# Mutations in a minibinder against an ArsR-family regulator

The binder covers a patch of helix, strand and loop on an ArsR-family DNA-binding transcriptional regulator from Microlunatus soli. This surface mixes nonpolar side chains with charged groups and exposed backbone, and the 74-residue binder meets it with its first and second helices. All structures and binding outcomes described here are computational predictions, not measurements.

Target: MTPAVADESASLARLARALSDPVRLRMLVALSESPAYPSDLADALKVSPSNMLDHLRHLRECGLVESVPGGVGSFVRLADLHLVTAVEELRNSAAFAVTTRNARSGDRPAGIADESVILAGSCG

Starting binder: PSDAEIAAAAFALKQRLIRRFYRLFYEAADRGDFKRMEEVHRLYQRVIRAYNRMVEGKISPAEALRQLQELEKN

Computed backbone of the complex, before any changes:
């Protein structure tokens, strides 16, 4: 396997592993809708504060989230606006597994597939 | 229009508002405008609440669309 293909595969595997954890997936979905304080995110997902901080550390190490200073504390947000769109598109695709969901087949382009080319070395 | 069509319009508007408010949040954070970040965060909460109440069946799609349209004025 060539070095370039190996690097891309390892990056994709790391990203997929981060996304496949049920709690981290729910965190990414929640953060795609709004930045959040860690405590509010923990409450919303019914996860202990220490467990939430551990999951946030994993996502931060993958470059998927970042902390941004607010007034009294820090918000957690997705690392960039492209990632917000990417998570949204994944949610829309997953909704096809729900029965009765065929009304959303309109003129929607395959945007997330077009954006995935930037995975190598950067999630932001 | 049917309830399904109105719900689809509410979903589309929710998605547009989320992207707009995320951009405003990024801009406020970039300049250190904490008051603006909190204002935008509250708008997020209202968008999410309005849409989720429709999904939960607590308000009609028409009512959800009206609430989201009011938030769009921000």
């Amino acid at each position: 396997m060539t070095p370039a293909v190996a690097d891309e595969s390892a990056s994709l595997a790391r990203l997929a592993r981060a996304l496949s954890d049920p709690v981290r997936l729910r965190m990414l979905v929640a953060l795609s809708e709004s930045p959040a304080y860690p405590s509010d995110l923990a409450d919303a997902l019914k996860v202990s504060p220490s467990n939430m901080l551990d999951h946030l550390r994993h996502l931060r190490e993958c470059g998927l989230v970042e902390s941004v200073p607010g007034g009294v504390g820090s918000f957690v947000r997705l690392a960039d606006l492209h990632l917000v769109t990417a998570v949204e598109e994944l949610r829309n695709s997953a909704a096809f597994a729900v029965t009765t969901r065929n009304a959303r087949s309109g003129d929607r382009p395959a945007g997330i597939a077009d954006e995935s080319v930037i995975l190598a070395g950067s999630c932001g | 229009p049917s309830d399904a069509e109105i719900a689809a319009a509410a979903f589309a508007l929710k998605q547009r508002l989320i992207r707009r408010f995320y951009r405003l949040f990024y801009e406020a954070a970039d300049r250190g405008d904490f008051k603006r970040m909190e204002e935008v965060h509250r708008l997020y909460q209202r968008v999410i609440r309005a849409y989720n109440r429709m999904v939960e069946g607590k308000i009609s799609p028409a009512e959800a669309l009206r609430q989201l349209q009011e938030l769009e004025k921000n």

Mutations are always in the binder. Each design is made from, and compared with, the best design so far, called the reference.

## F11L and Y26S

For F11L with Y26S, predicted binding is much higher. Both lie in helix 1. Position 11 only grazes the target's N92, before and after. Y26 lies against target residues R77, A79, D80 and L81 and hydrogen-bonds to nearby backbone, whereas S26 simply hydrogen-bonds to R77. A small polar residue may fit here more easily than a ring, although neither mutation is tested alone. This design becomes the reference.

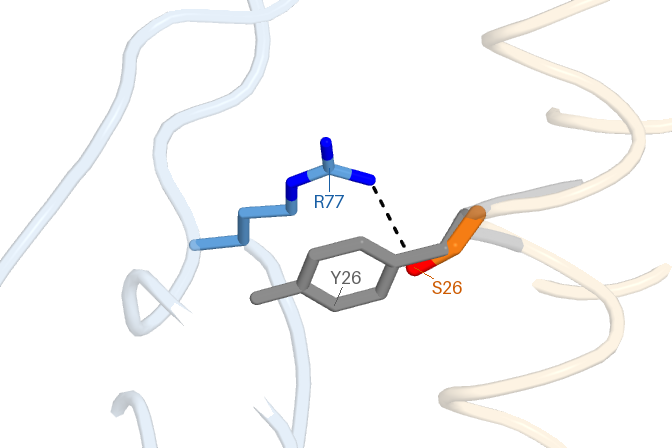
Y26S beside target R77, with the old binder laid onto the new pose, the old side chain gray, the new one orange and target residues blue. Here and below, any dashes link polar atoms that lie close in one sampled model; the description keeps to bonds found in a majority of the models.

## F25E

Following F25E, modelled binding is greatly reduced. In helix 1, F25 rests against the target's P35 and F75, and with glutamate the binder can no longer be placed reliably. A carboxylate is probably a poor substitute for a ring on this nonpolar patch. F25 is retained.

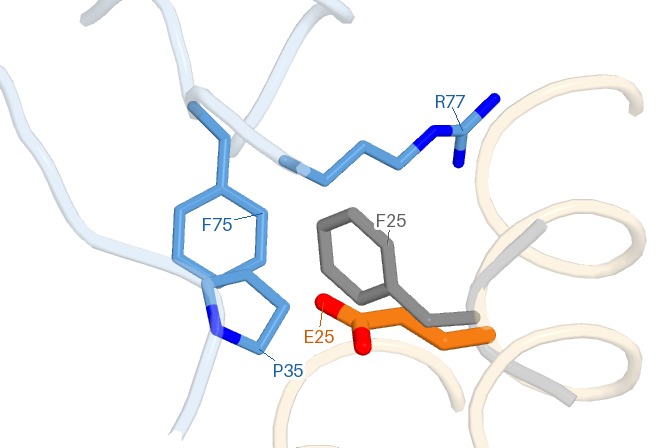
F25E with target P35, F75 and R77.

## F34E and M37A

Introduced into the reference, F34E and M37A produce a large predicted loss in binding. In helix 2, F34 covers the target's P69–G71 loop, and M37 contacts its G70 and F75. The variant has no dependable docking position. Added charge and lost bulk could each weaken this nonpolar cover, and both mutations are discarded.

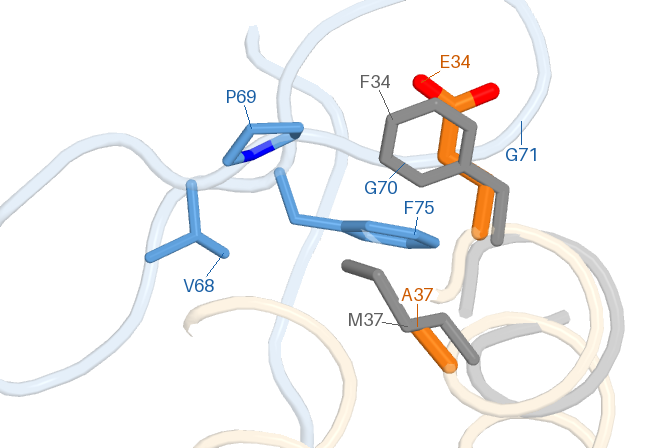
F34E and M37A with target V68, P69, G70, G71 and F75.

## Q15S

For the Q15S variant, we expect much stronger binding than the reference's. Q15, in helix 1, leans on the target's E88, which serine hardly reaches. The binder shifts: its K14 settles against target E33, and its Y22 gains hydrogen bonds involving backbone at target R77 and A79. The shorter side chain may allow helix 1 to seat better. This design becomes the reference.

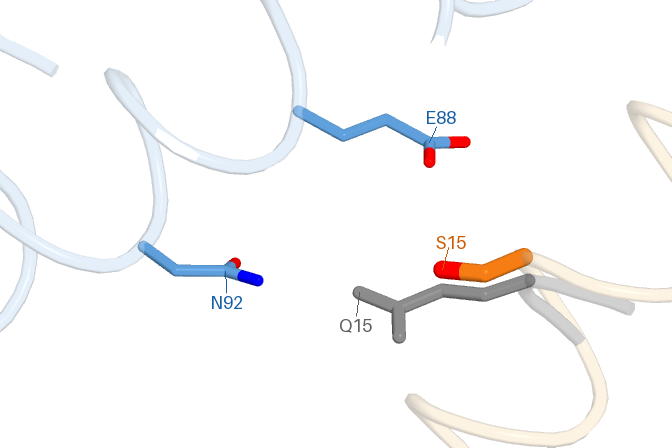
Q15S with target E88 and N92.

## R19I

For R19I, predicted binding is much lower. In helix 1, R19 lies along the target's L81 and forms a salt bridge with its E88. Isoleucine only brushes target V84 and T85. The contacts that came with Q15S disappear, although binder S15 gains a hydrogen bond to target N92. Arginine's reach and charge both appear useful, and it is retained.

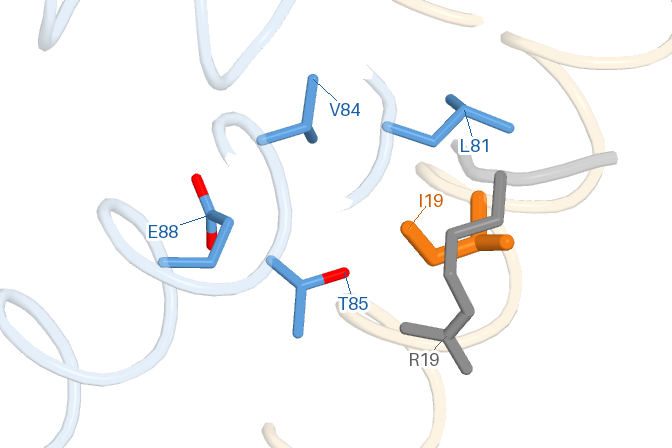
R19I with target L81, V84, T85 and E88.

## N52I

Following N52I, modelled binding is essentially unaltered. Neither side chain at this helix 2 position makes lasting contact with the target, which may explain the tolerance. Binder K14 loses its packing against target E33 without evident cost. The reference stands.

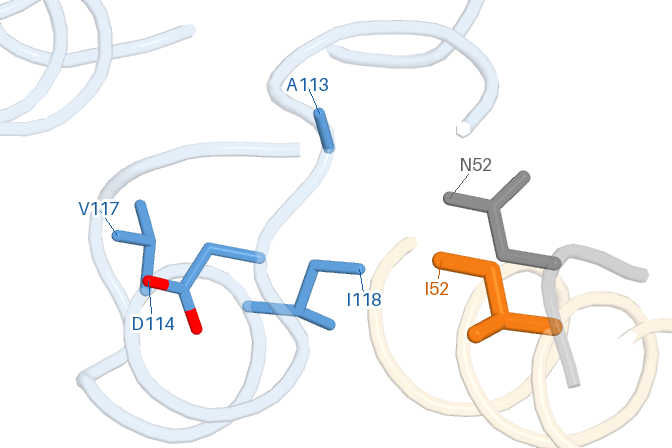
N52I with target A113, D114, V117 and I118.

## Y22D

Introduced into the reference, Y22D produces a predicted loss in binding. Y22, in helix 1, nestles among target R77, D80, L81 and V84 and hydrogen-bonds to backbone from L78 to D80. Aspartate forms a salt bridge with R77 and still meets L81, but the other contacts go, as does that between binder R23 and target L81. The ion pair apparently cannot replace the ring's broad packing. Y22 is retained.

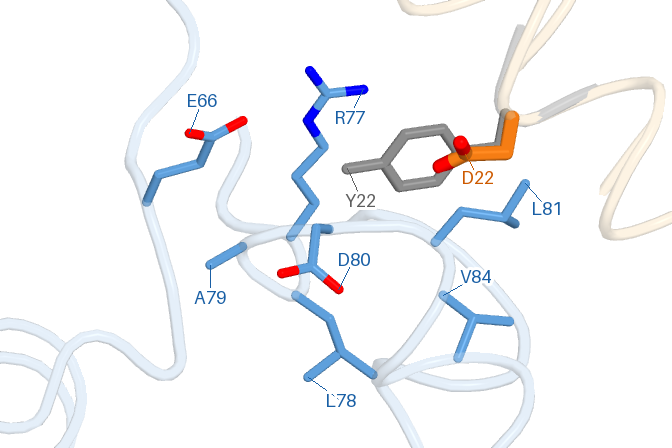
Y22D with target E66, R77, L78, A79, D80, L81 and V84.

## S26P

For the S26P variant, we expect far weaker binding than the reference's. Serine hydrogen-bonds to the target's R77, while the proline variant yields no trustworthy complex. Proline lacks both the hydroxyl and a backbone NH, so it probably distorts helix 1 as well as removing that bond. S26 is retained.

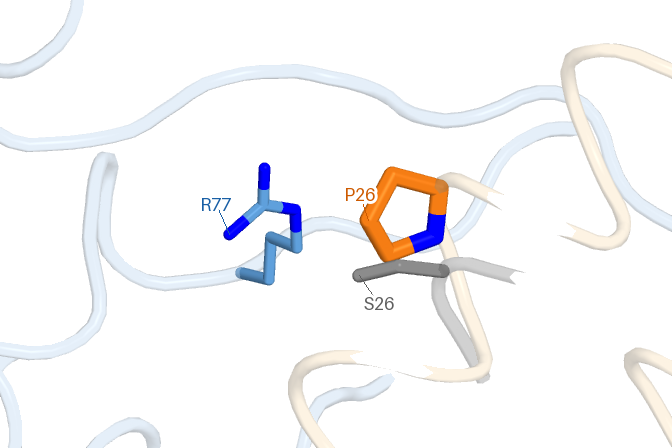
S26P with target R77.

## Y44F

For Y44F, predicted binding holds steady. Either ring at this helix 2 position lies across target E33, S34 and P35, suggesting that the hydroxyl adds little. Elsewhere, binder Y22 trades hydrogen bonds at target R77 and A79 for contacts with L31, S34 and P35. The mutation is not carried forward.

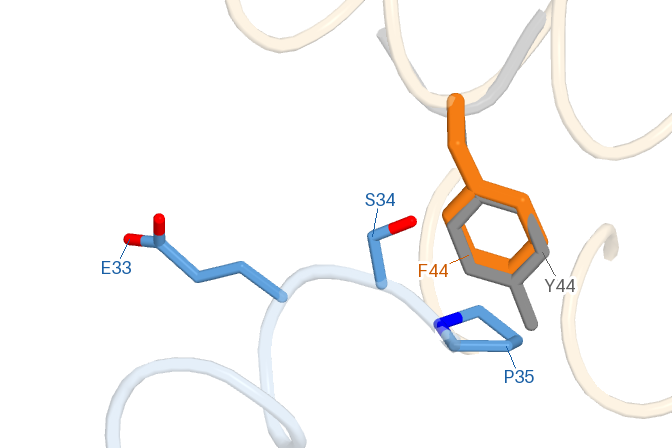
Y44F with target E33, S34 and P35.

## Y22F

Following Y22F, modelled binding is about the same. Phenylalanine gives up the hydrogen bonds to target backbone from L78 to D80, but preserves the packing against R77, D80, L81 and V84 and the backbone hydrogen bond to R77. Taken with Y22D, this suggests that the ring matters more than its hydroxyl. The reference stands.

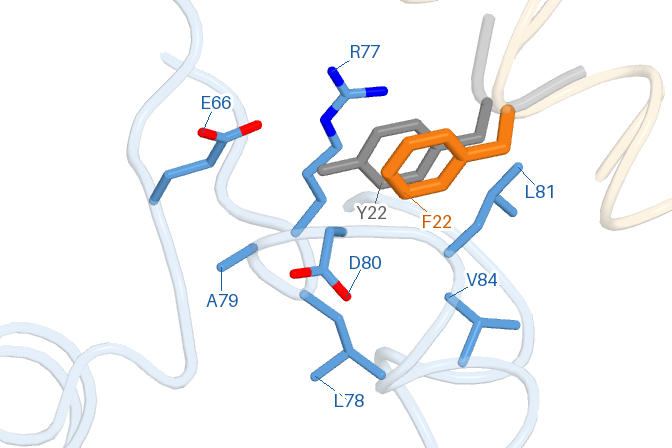
Y22F with target E66, R77, L78, A79, D80, L81 and V84.

## E38D

Introduced into the reference, E38D produces no net change in predicted binding. From helix 2, E38 hydrogen-bonds to the target's Y37 and touches its F75, while the shorter aspartate scarcely reaches either. These contacts seem dispensable, perhaps because water competes for such a hydrogen bond. The mutation is not adopted.

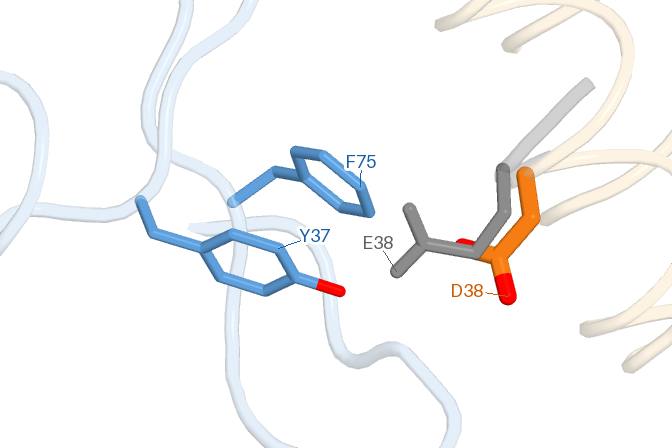
E38D with target Y37 and F75.

## H41Y

For the H41Y variant, we expect binding on par with the reference's. H41, in helix 2, hydrogen-bonds to the backbone of target P35 and contacts F75. Tyrosine instead presses against target P35, Y37 and F75, and binder E38 loses touch with F75. The wider packing may offset the lost bond. The reference stands.

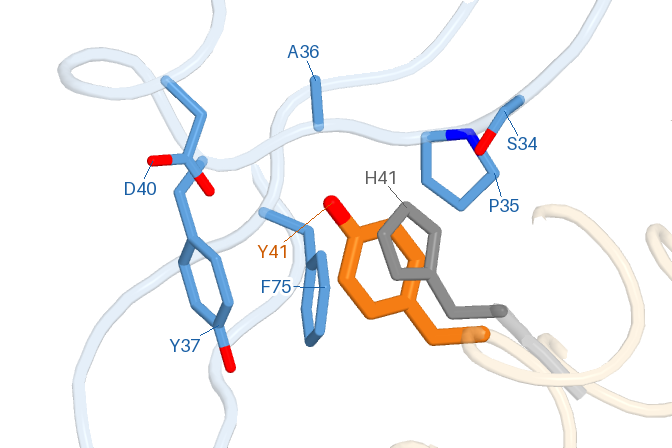
H41Y with target S34, P35, A36, Y37, D40 and F75.

## I18V

For I18V, predicted binding is much lower. I18, in helix 1, sits against the target's E33, whereas valine only skims S32, E33, V84 and E88. Binder K14 and R19 lose their packing on target E33 and L81, respectively, and binder Y22 gains contacts around target L31 and S34. Removing a single methylene appears to loosen the fit of the helix. I18 is retained.

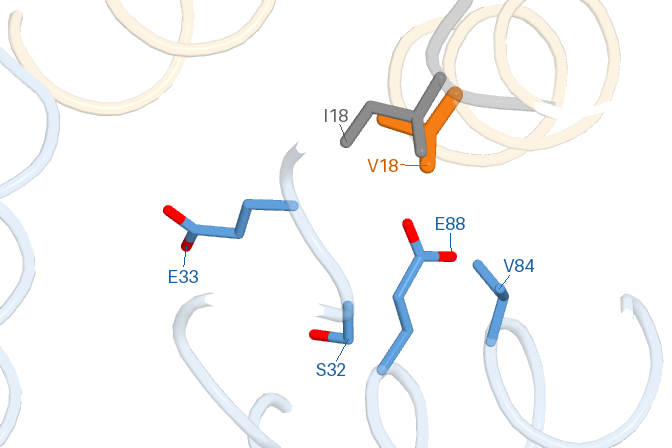
I18V with target S32, E33, V84 and E88.

## N52D and V55A

Following N52D with V55A, modelled binding is greatly reduced. Neither helix 2 position contacts the target consistently, before or after, so direct contacts do not explain the result. Binder K14, R19 and Y22 lose some interactions while Y22 gains others, hinting at an indirect effect of the added charge or lost bulk. Both mutations are discarded.

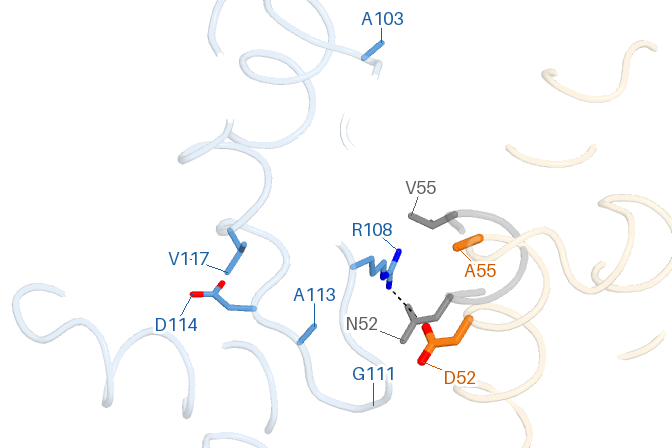
N52D and V55A with target A103, R108, G111, A113, D114 and V117.

## S15N and F34Y

Introduced into the reference, S15N and F34Y leave predicted binding roughly unchanged. Asparagine restores contact with the target's E88, so avoiding E88 is unlikely by itself to explain the Q15S result. Tyrosine covers target G70 and G71 as phenylalanine does, consistent with a flat ring suiting glycine's exposed backbone. Neither mutation is carried forward.

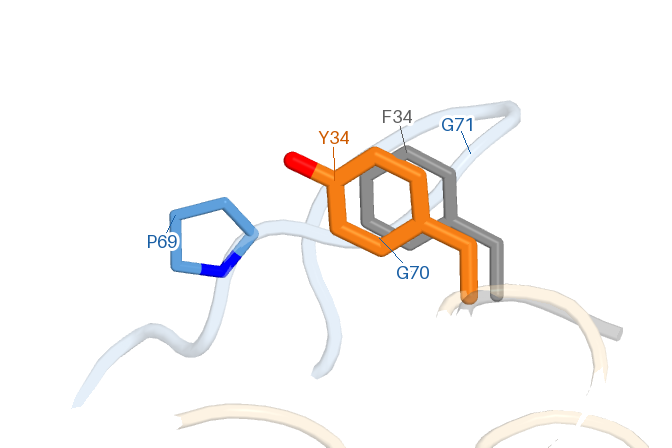
F34Y with target P69, G70 and G71.

## M37L and Y44V

For the M37L and Y44V variant, we expect weaker binding than the reference's. Leucine keeps methionine's contact with target F75 but not G70. Valine reaches only target S34, where tyrosine also spans E33 and P35, and several helix 1 contacts rearrange. Reduced coverage by helix 2 is a plausible cause, though it cannot be assigned to either mutation. Both are discarded.

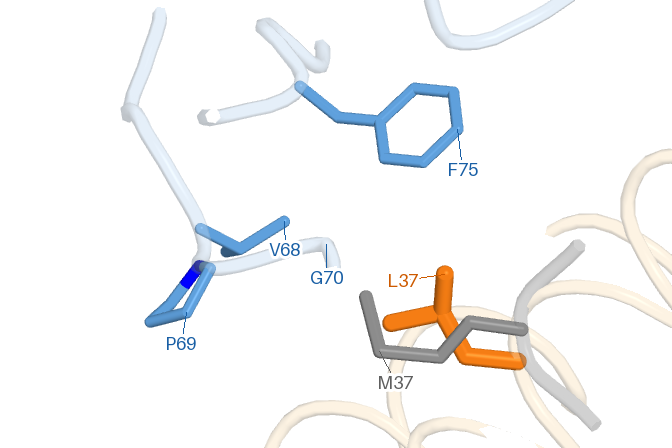
M37L with target V68, P69, G70 and F75.

## Final design

The best design carries F11L, Q15S and Y26S. It is predicted to bind much more strongly than the starting binder, with a confidently modelled interface.

Final binder: PSDAEIAAAALALKSRLIRRFYRLFSEAADRGDFKRMEEVHRLYQRVIRAYNRMVEGKISPAEALRQLQELEKN

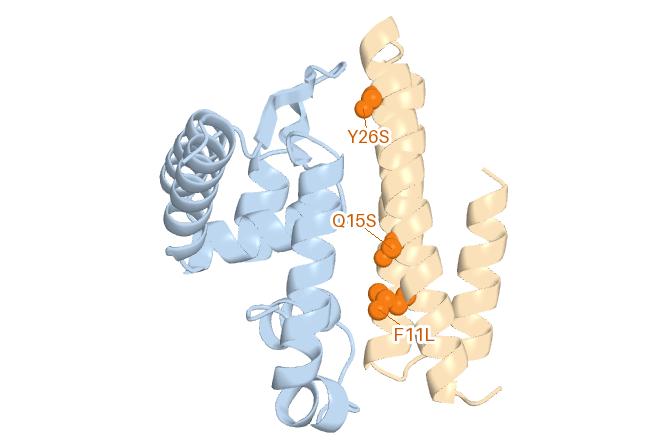
The final complex, with the target pale blue, the binder pale orange and side chains that differ from the start as orange spheres.

## What the target wants

On binder helix 1, the predictions favor isoleucine at 18 against target E33, arginine at 19 for target E88, and aromatic rings at 22 and 25. The ring at 22 sits among target R77, D80, L81 and V84, and that at 25 meets target P35 and F75. Position 15 favors a side chain shorter than glutamine. Serine at 26 appears to suit target R77, although it entered together with F11L.

On helix 2, the predictions favor a ring at 34 over the target's glycine loop, methionine at 37 beside target F75, and a ring at 44 across target E33–P35, with the evidence for these drawn largely from paired mutations. Aspartate at 38 and tyrosine at 41 are tolerated, and tyrosine hydroxyls at 22 and 44 seem optional.

The predictions disfavor acidic replacements for the interface rings, proline at 26, valine at 18 and loss of the arginine at 19. They also disfavor N52D with V55A, so positions without steady target contact should not be assumed free to change.